# Editing an antibody against a bacterial 4Fe-4S protein

A lone histidine sits in a loop of the target site, beside a proline and several valines and near a helical patch of phenylalanine and methionine. The target is a bacterial 4Fe-4S dicluster domain-containing protein, and the binder is an antibody Fv. Every structure and binding effect described here was computed, not measured.

Target sequence: MPKKVRGVLKIREDLCKQCGLCVAVCPVHILDFSKTKINSKGYRPIELTDPDKCVGCAFCAMMCPEGVIDVYREIVEVAE

Starting design: VH: EVQLVESGGGLVQPGGSLRLSCAASEFDFDKYRMSWVRQAPGKGLEWVSVIPGSVITFYADSVKGRFTISRDNSKNTLYLQMNSLRAEDTGVYYCARIGYGPDNYWGQGTLVTVSS VL: DIQMTQSPSSLSASVGDRVTITCQASQDIVTLFNWYQQKPGKAPKLLIFDSSYLQTGVPSRFSASGSGTDFTFTISSLQPEDIATYYCHQFSISSDTFGQGTRLEIK

The two are predicted to dock like this:
Amino acid sequence: MPKKVRGVLKIREDLCKQCGLCVAVCPVHILDFSKTKINSKGYRPIELTDPDKCVGCAFCAMMCPEGVIDVYREIVEVAE
Amino acid sequence: EVQLVESGGGLVQPGGSLRLSCAASEFDFDKYRMSWVRQAPGKGLEWVSVIPGSVITFYADSVKGRFTISRDNSKNTLYLQMNSLRAEDTGVYYCARIGYGPDNYWGQGTLVTVSS
Amino acid sequence: DIQMTQSPSSLSASVGDRVTITCQASQDIVTLFNWYQQKPGKAPKLLIFDSSYLQTGVPSRFSASGSGTDFTFTISSLQPEDIATYYCHQFSISSDTFGQGTRLEIK
Repeated sequence: MPKKVRGVLKIREDLCKQCGLCVAVCPVHILDFSKTKINSKGYRPIELTDPDKCVGCAFCAMMCPEGVIDVYREIVEVAE
Repeated sequence: EVQLVESGGGLVQPGGSLRLSCAASEFDFDKYRMSWVRQAPGKGLEWVSVIPGSVITFYADSVKGRFTISRDNSKNTLYLQMNSLRAEDTGVYYCARIGYGPDNYWGQGTLVTVSS
Repeated sequence: DIQMTQSPSSLSASVGDRVTITCQASQDIVTLFNWYQQKPGKAPKLLIFDSSYLQTGVPSRFSASGSGTDFTFTISSLQPEDIATYYCHQFSISSDTFGQGTRLEIK
């Protein structure tokens, strides 16, 4: 079975200041601000719009100045 | 359809300056990482610079201190200011939006010639 | 910074031949590794992304594989329209890195 690396994010919503740097750098364009949540600082926190498409590149975590995002990688089997 | 159109190339003497522009259309320009890639005549592709967001920039060692990438998101335009030009900067300069898989677009390039 | 060493630098082959190009990275590459085709006077064209996936519209005679530091690009049966220069490529948040290119000609 072919195997693929998939990214998994841990998001600390209350640290997010809605700066948009992570949105700009995501190569699969699956980050956006929540349409329904407001965090304790009054911002719309970042969220994944399609978590299964994350490729584990960590660009979002590298750009975030507030430490909002941790990136983990897992190996999944991909149906052919 | 996404379009990227470079302009501002031309003939310049060593030590001179040029400013390249790349007009972007048919996408939300401010959401995308933008790059400049160059190609000397008969040679391979060489990455020059990238601007992932609005203010953070990265450069190849060969151009650091001489070239400045910038963008004006209100005008959907990417820029490359090239100072202290050298003969080895001669080539076609491509504007590119490089992302995952099919999210991959290049302009047709603009020629910069640095010659006395 | 990742360095990419591509070989061979040029290659001449006959129609119908199997063509193989290799690319070796200076560090392990997990994702965002691609293969481009460039014809004279044109911008580069993406053929294969994420090491092995064919871009839409790319003929099945093109394939690629590899992981870590060693990557291979193959044309199973060379066609006249495949005359081009081929590049391996990887990008990070701070750079795009290209191999030196392989110029492919037909005998």

HC and LC mark the binder's heavy and light chains, each numbered sequentially.

## HC P52I

HC P52, in CDR-H2, rested against target V25. Replacing it with isoleucine gave a predicted gain, and this variant became the working design. HC I52 kept V25 and also reached M63, probably because a branched hydrocarbon covered more of these nonpolar helical residues.

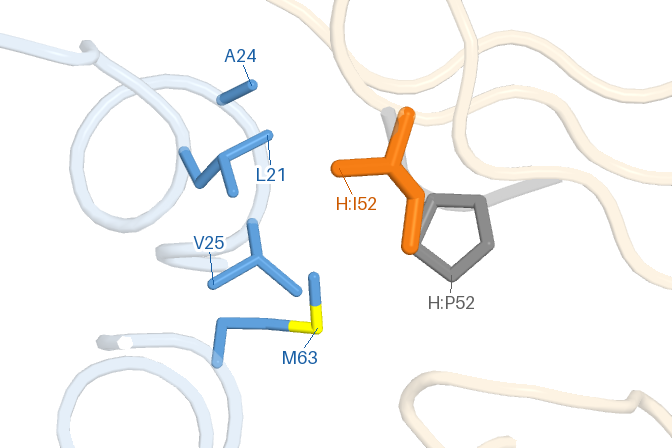
HC P52I near target V25 and M63, with the old side chain gray, the new one orange and target residues blue. Here and below, any dashes link polar atoms that lie close in one sampled model; the description keeps to bonds found in a majority of the models.

## HC Y32R and HC Y100S

HC Y32 lay against target H29. HC Y100, in CDR-H3, covered target P27, V28 and V55 and shared a backbone hydrogen bond with P27. The variant scored far below the working design, and no reliable binding pose emerged. Losing two rings likely removed much contact surface, though either edit could have been responsible.

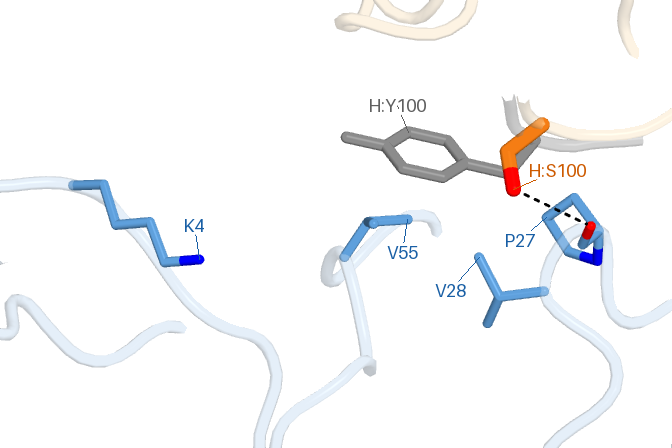
HC Y100S with target P27, V28 and V55.

## HC Y100K and LC S92I

Lysine replaced the same HC Y100, while isoleucine replaced LC S92, which grazed target F59. The predicted loss was large, again without a dependable pose. A flexible, charged chain may be a poor substitute for a ring against proline and valines, but the LC edit could also have contributed.

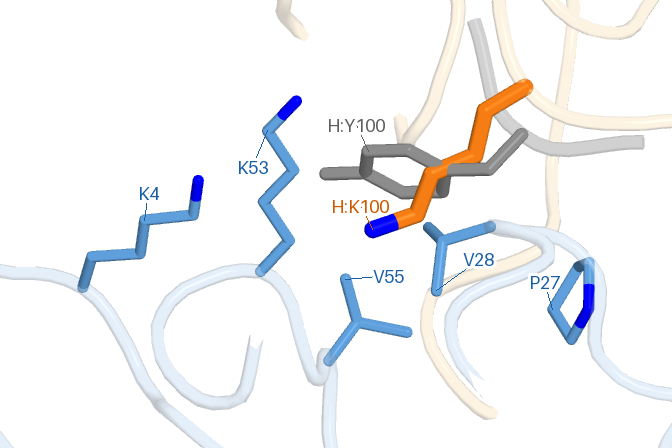
HC Y100K, laid onto the earlier pose, with target P27, V28 and V55.

## HC D103L and LC F91L

HC D103 hydrogen-bonded to target H29, and LC F91, in CDR-L3, pressed on target P27 and F59. With both changed to leucine, the modelled interaction got stronger, and the pair was carried forward. HC L103 nestled against V28 and H29, whereas LC L91 only brushed its former partners. Avoiding a partly buried charge beside V28 may have helped, although neither edit was tested alone.

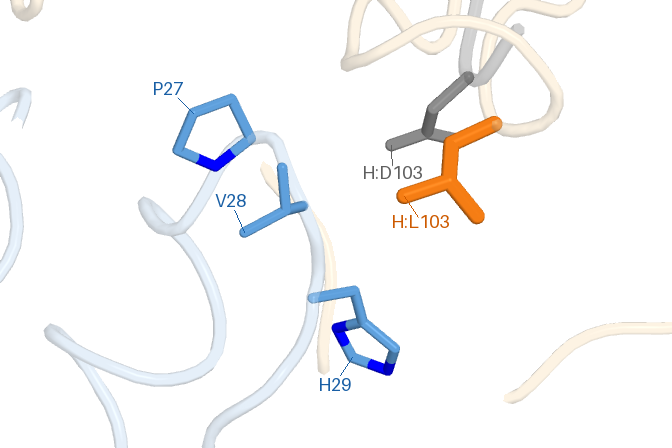
HC D103L with target P27, V28 and H29.

## HC R33Q and LC L91S

HC R33 made a backbone-to-backbone hydrogen bond with target A24, and LC L91 lightly touched target P27 and F59. Together these edits were expected to hurt badly, and the pose became uncertain. Glutamine retains the backbone groups needed for that bond, so the contacts offered no clear explanation.

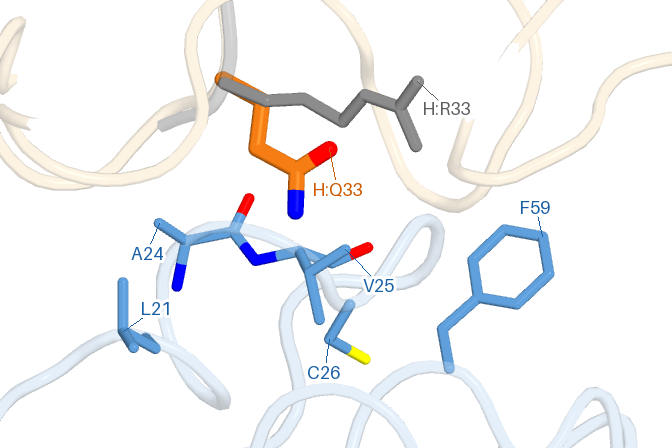
HC R33Q, laid onto the earlier pose, near target A24 and V25.

## HC I52S

In the working design, HC I52 leaned on target V25. Serine alone made the modelled interaction much weaker. It touched A24 instead, while HC K31 lost target V23 and a salt bridge to target D32, and HC R33 lost its backbone bond. Nonpolar bulk at HC 52 apparently helped seat neighboring CDR-H1 as well.

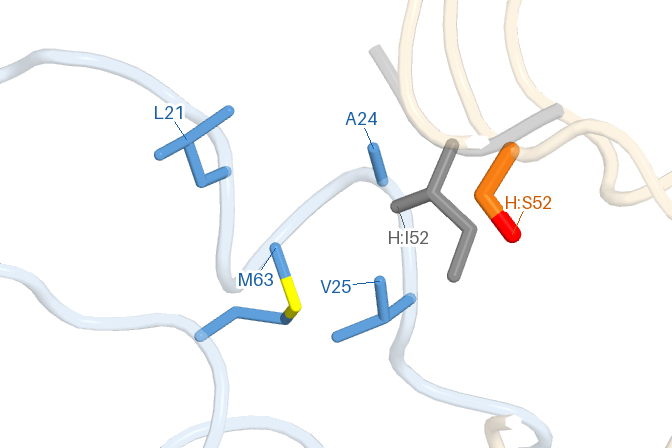
HC I52S with target A24, V25 and M63.

## HC Y32L and LC S52N

HC Y32 sat against target H29, while LC S52 skimmed target K4. A large predicted loss followed. HC L32 only grazed A24 and H29, LC N52 found no lasting partner, and HC L103 slipped off H29. Leucine may lack the flat face that suits a histidine ring, though its effect was not isolated.

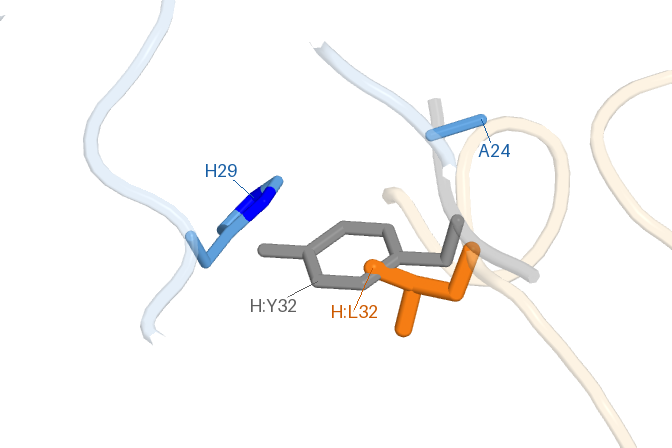
HC Y32L with target A24 and H29.

## HC G53S

HC G53 made glancing contact with target L21 and A24. Serine scored about level with the working design and was not kept. It brushed only L21, and LC L32 lost target F59. A small side chain seemed tolerable here without adding anything useful.

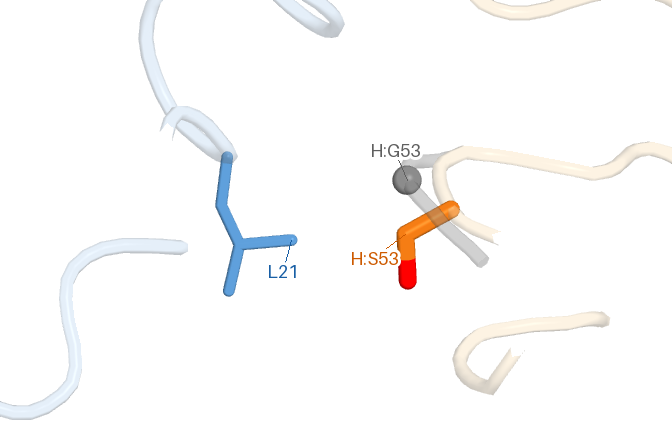
HC G53S beside target L21.

## LC Y53F and LC I93L

LC Y53 touched target K4, and LC I93 fitted against target V25, F59, M62 and M63. These conservative edits were expected to hurt. LC L93 kept all four partners, but LC F53 had no stable contact, and target F59 traded LC L32 for LC T31 and L91. The missing hydroxyl or the altered branching could have been the cause.

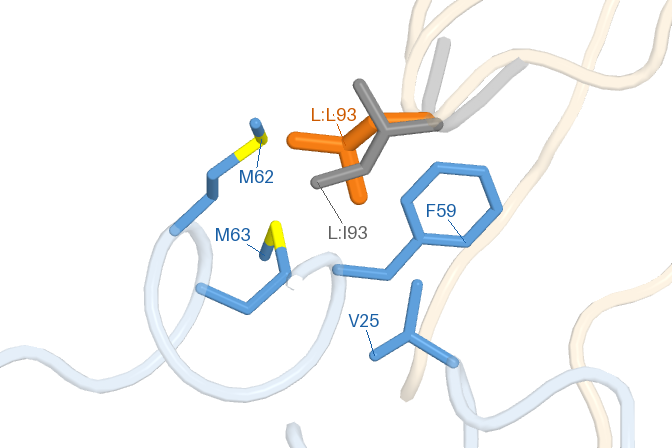
LC I93L with target V25, F59, M62 and M63.

## HC I52Y and HC L103K

HC I52 contacted target V25, and HC L103 lay on target V28 and H29. The variant scored far below the working design and had no trustworthy pose. Tyrosine may have crowded the helix, or lysine may have brought an unwelcome charge to V28.

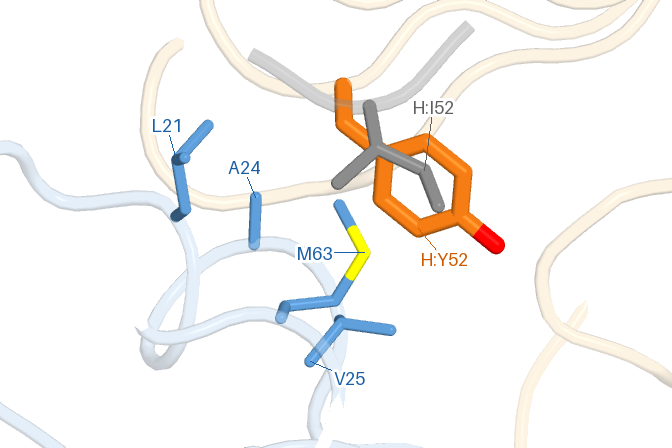
HC I52Y with target A24, V25 and M63.

## LC V30I and LC L91P

LC V30, in CDR-L1, just reached target R73, and LC L91 brushed target P27 and F59. The pair brought a predicted gain and entered the working design. LC I30 settled against R73, while LC P91 only grazed F59. LC T31 gained a hydrogen bond to the backbone of target V55, LC L32 gained contact with V55, and HC R33 reached target V25, although HC L103 lost H29. Isoleucine's extra reach, proline's rigidity or both may have positioned the loops better.

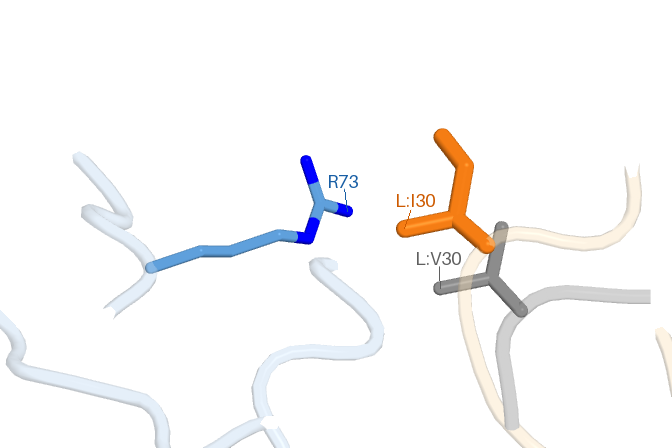
LC V30I beside target R73.

## HC Y32H and LC T31S

HC Y32 now both touched and hydrogen-bonded to target H29. LC T31 bonded to the target V55 backbone and rested on C57. Despite the modest chemical changes, the predicted loss was large, with no reliable pose. Histidine's shorter reach or the loss of threonine's methyl might have mattered.

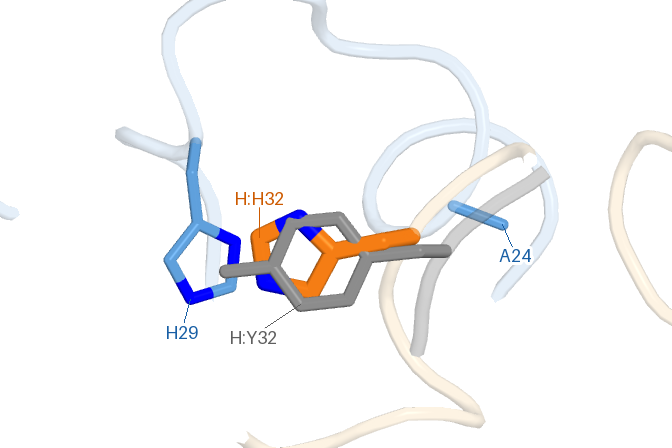
HC Y32H with target A24 and H29.

## HC K31R and LC S92K

HC K31 lay along target V23 and formed a salt bridge with target D32, while LC S92 skimmed target F59. The modelled interaction became much weaker, although both new residues kept those contacts. HC L103 regained H29, but HC R33 lost V25 and LC T31 lost C57. With the salt bridge intact, the cause may have lain in these indirect shifts.

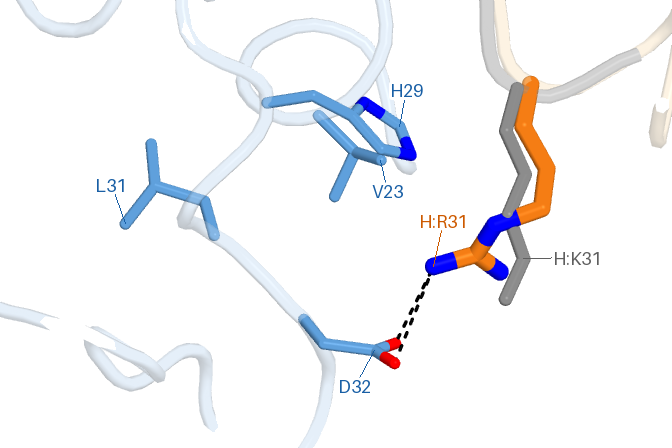
HC K31R with target V23 and D32.

## HC G53W and LC T31Q

HC G53 grazed target L21 and A24, and LC T31 held the target V55 backbone and C57. This combination was expected to hurt greatly. HC W53 covered G20, L21 and A24 and bonded to the G20 backbone, but LC Q31 only brushed C57, F59 and M62. LC I30 exchanged packing on R73 for a backbone bond, and LC L32 left V55 and F59 for P27. The tryptophan's new contacts apparently did not offset the rearrangement of CDR-L1.

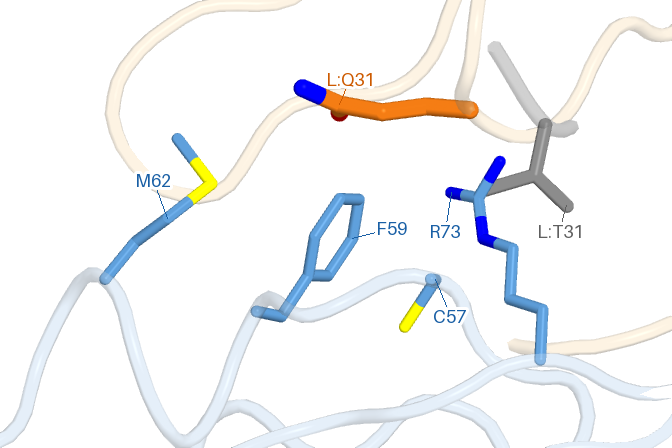
LC T31Q with target C57, F59, M62 and R73, the old binder laid onto the new pose.

## LC L32I

LC L32 spanned target V55 and F59. Its isomer scored below the working design. LC I32 touched P27 and V55 instead, and LC T31 lost its hydrogen bond. Branching closer to the backbone probably altered how CDR-L1 sat.

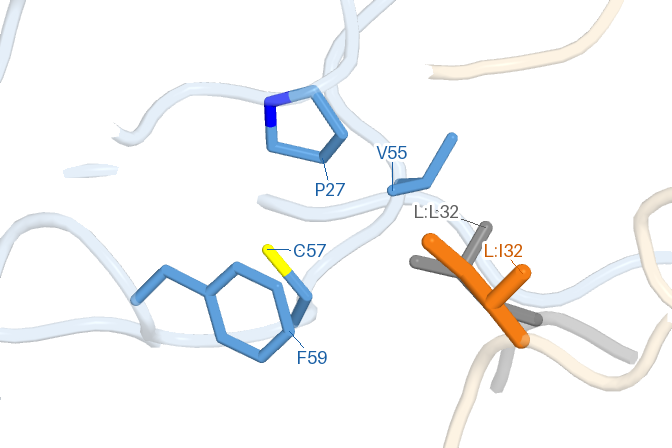
LC L32I with target P27, V55 and F59.

## LC S92R

LC S92 made only faint contact with target F59. Arginine alone caused a large predicted loss. It still merely grazed F59, and LC T31 lost both V55 and C57, even as LC L32 gained C57 and HC L103 regained H29. A larger side chain here may have displaced CDR-L1, a reading compatible with the isoleucine and lysine variants.

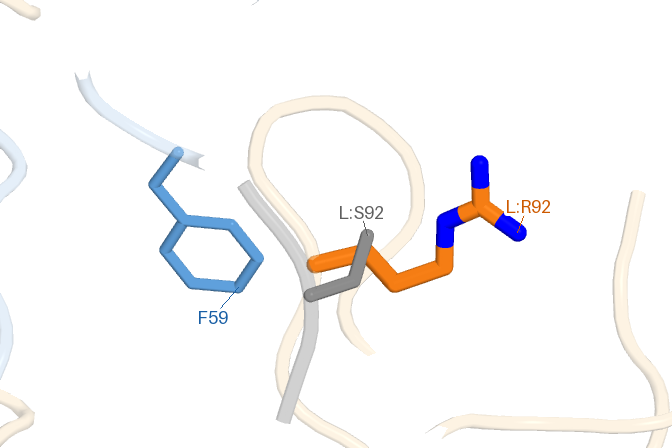
LC S92R beside target F59.

## The final design

The best design carried HC P52I, HC D103L, LC V30I and LC F91P, the last by way of leucine. It scored far above the start, with a confidently predicted interface.

Final design: VH: EVQLVESGGGLVQPGGSLRLSCAASEFDFDKYRMSWVRQAPGKGLEWVSVIIGSVITFYADSVKGRFTISRDNSKNTLYLQMNSLRAEDTGVYYCARIGYGPLNYWGQGTLVTVSS VL: DIQMTQSPSSLSASVGDRVTITCQASQDIITLFNWYQQKPGKAPKLLIFDSSYLQTGVPSRFSASGSGTDFTFTISSLQPEDIATYYCHQPSISSDTFGQGTRLEIK

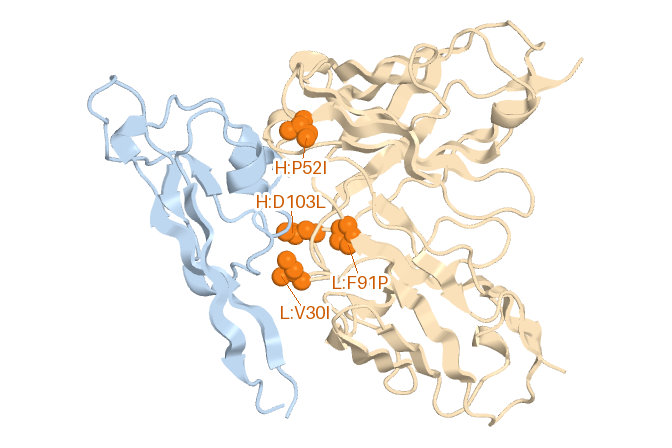
The final complex, with the target pale blue, the binder pale orange and side chains that differ from the start as orange spheres.

## What the target wants

The predictions favored branched, nonpolar side chains against the target's helices, with HC I52 on V25 and M63 and LC I93 on V25, F59, M62 and M63. On the target's loops, they favored HC Y32 at H29, HC Y100 across P27, V28 and V55, and HC L103 at V28, though these positions were only edited in pairs.

In CDR-L1, the preferred arrangement put LC I30 on target R73, LC T31 on the V55 backbone and C57, and LC L32 on V55 and F59, with proline at LC 91 in CDR-L3. HC K31 and R33 supplied polar links to target D32 and A24.

The clearest things to avoid, each a predicted loss on its own, were serine at HC 52, arginine at LC 92 and isoleucine at LC 32. All three disturbed contacts made by other residues, so an edit here is best judged by its neighbors' contacts as well as its own.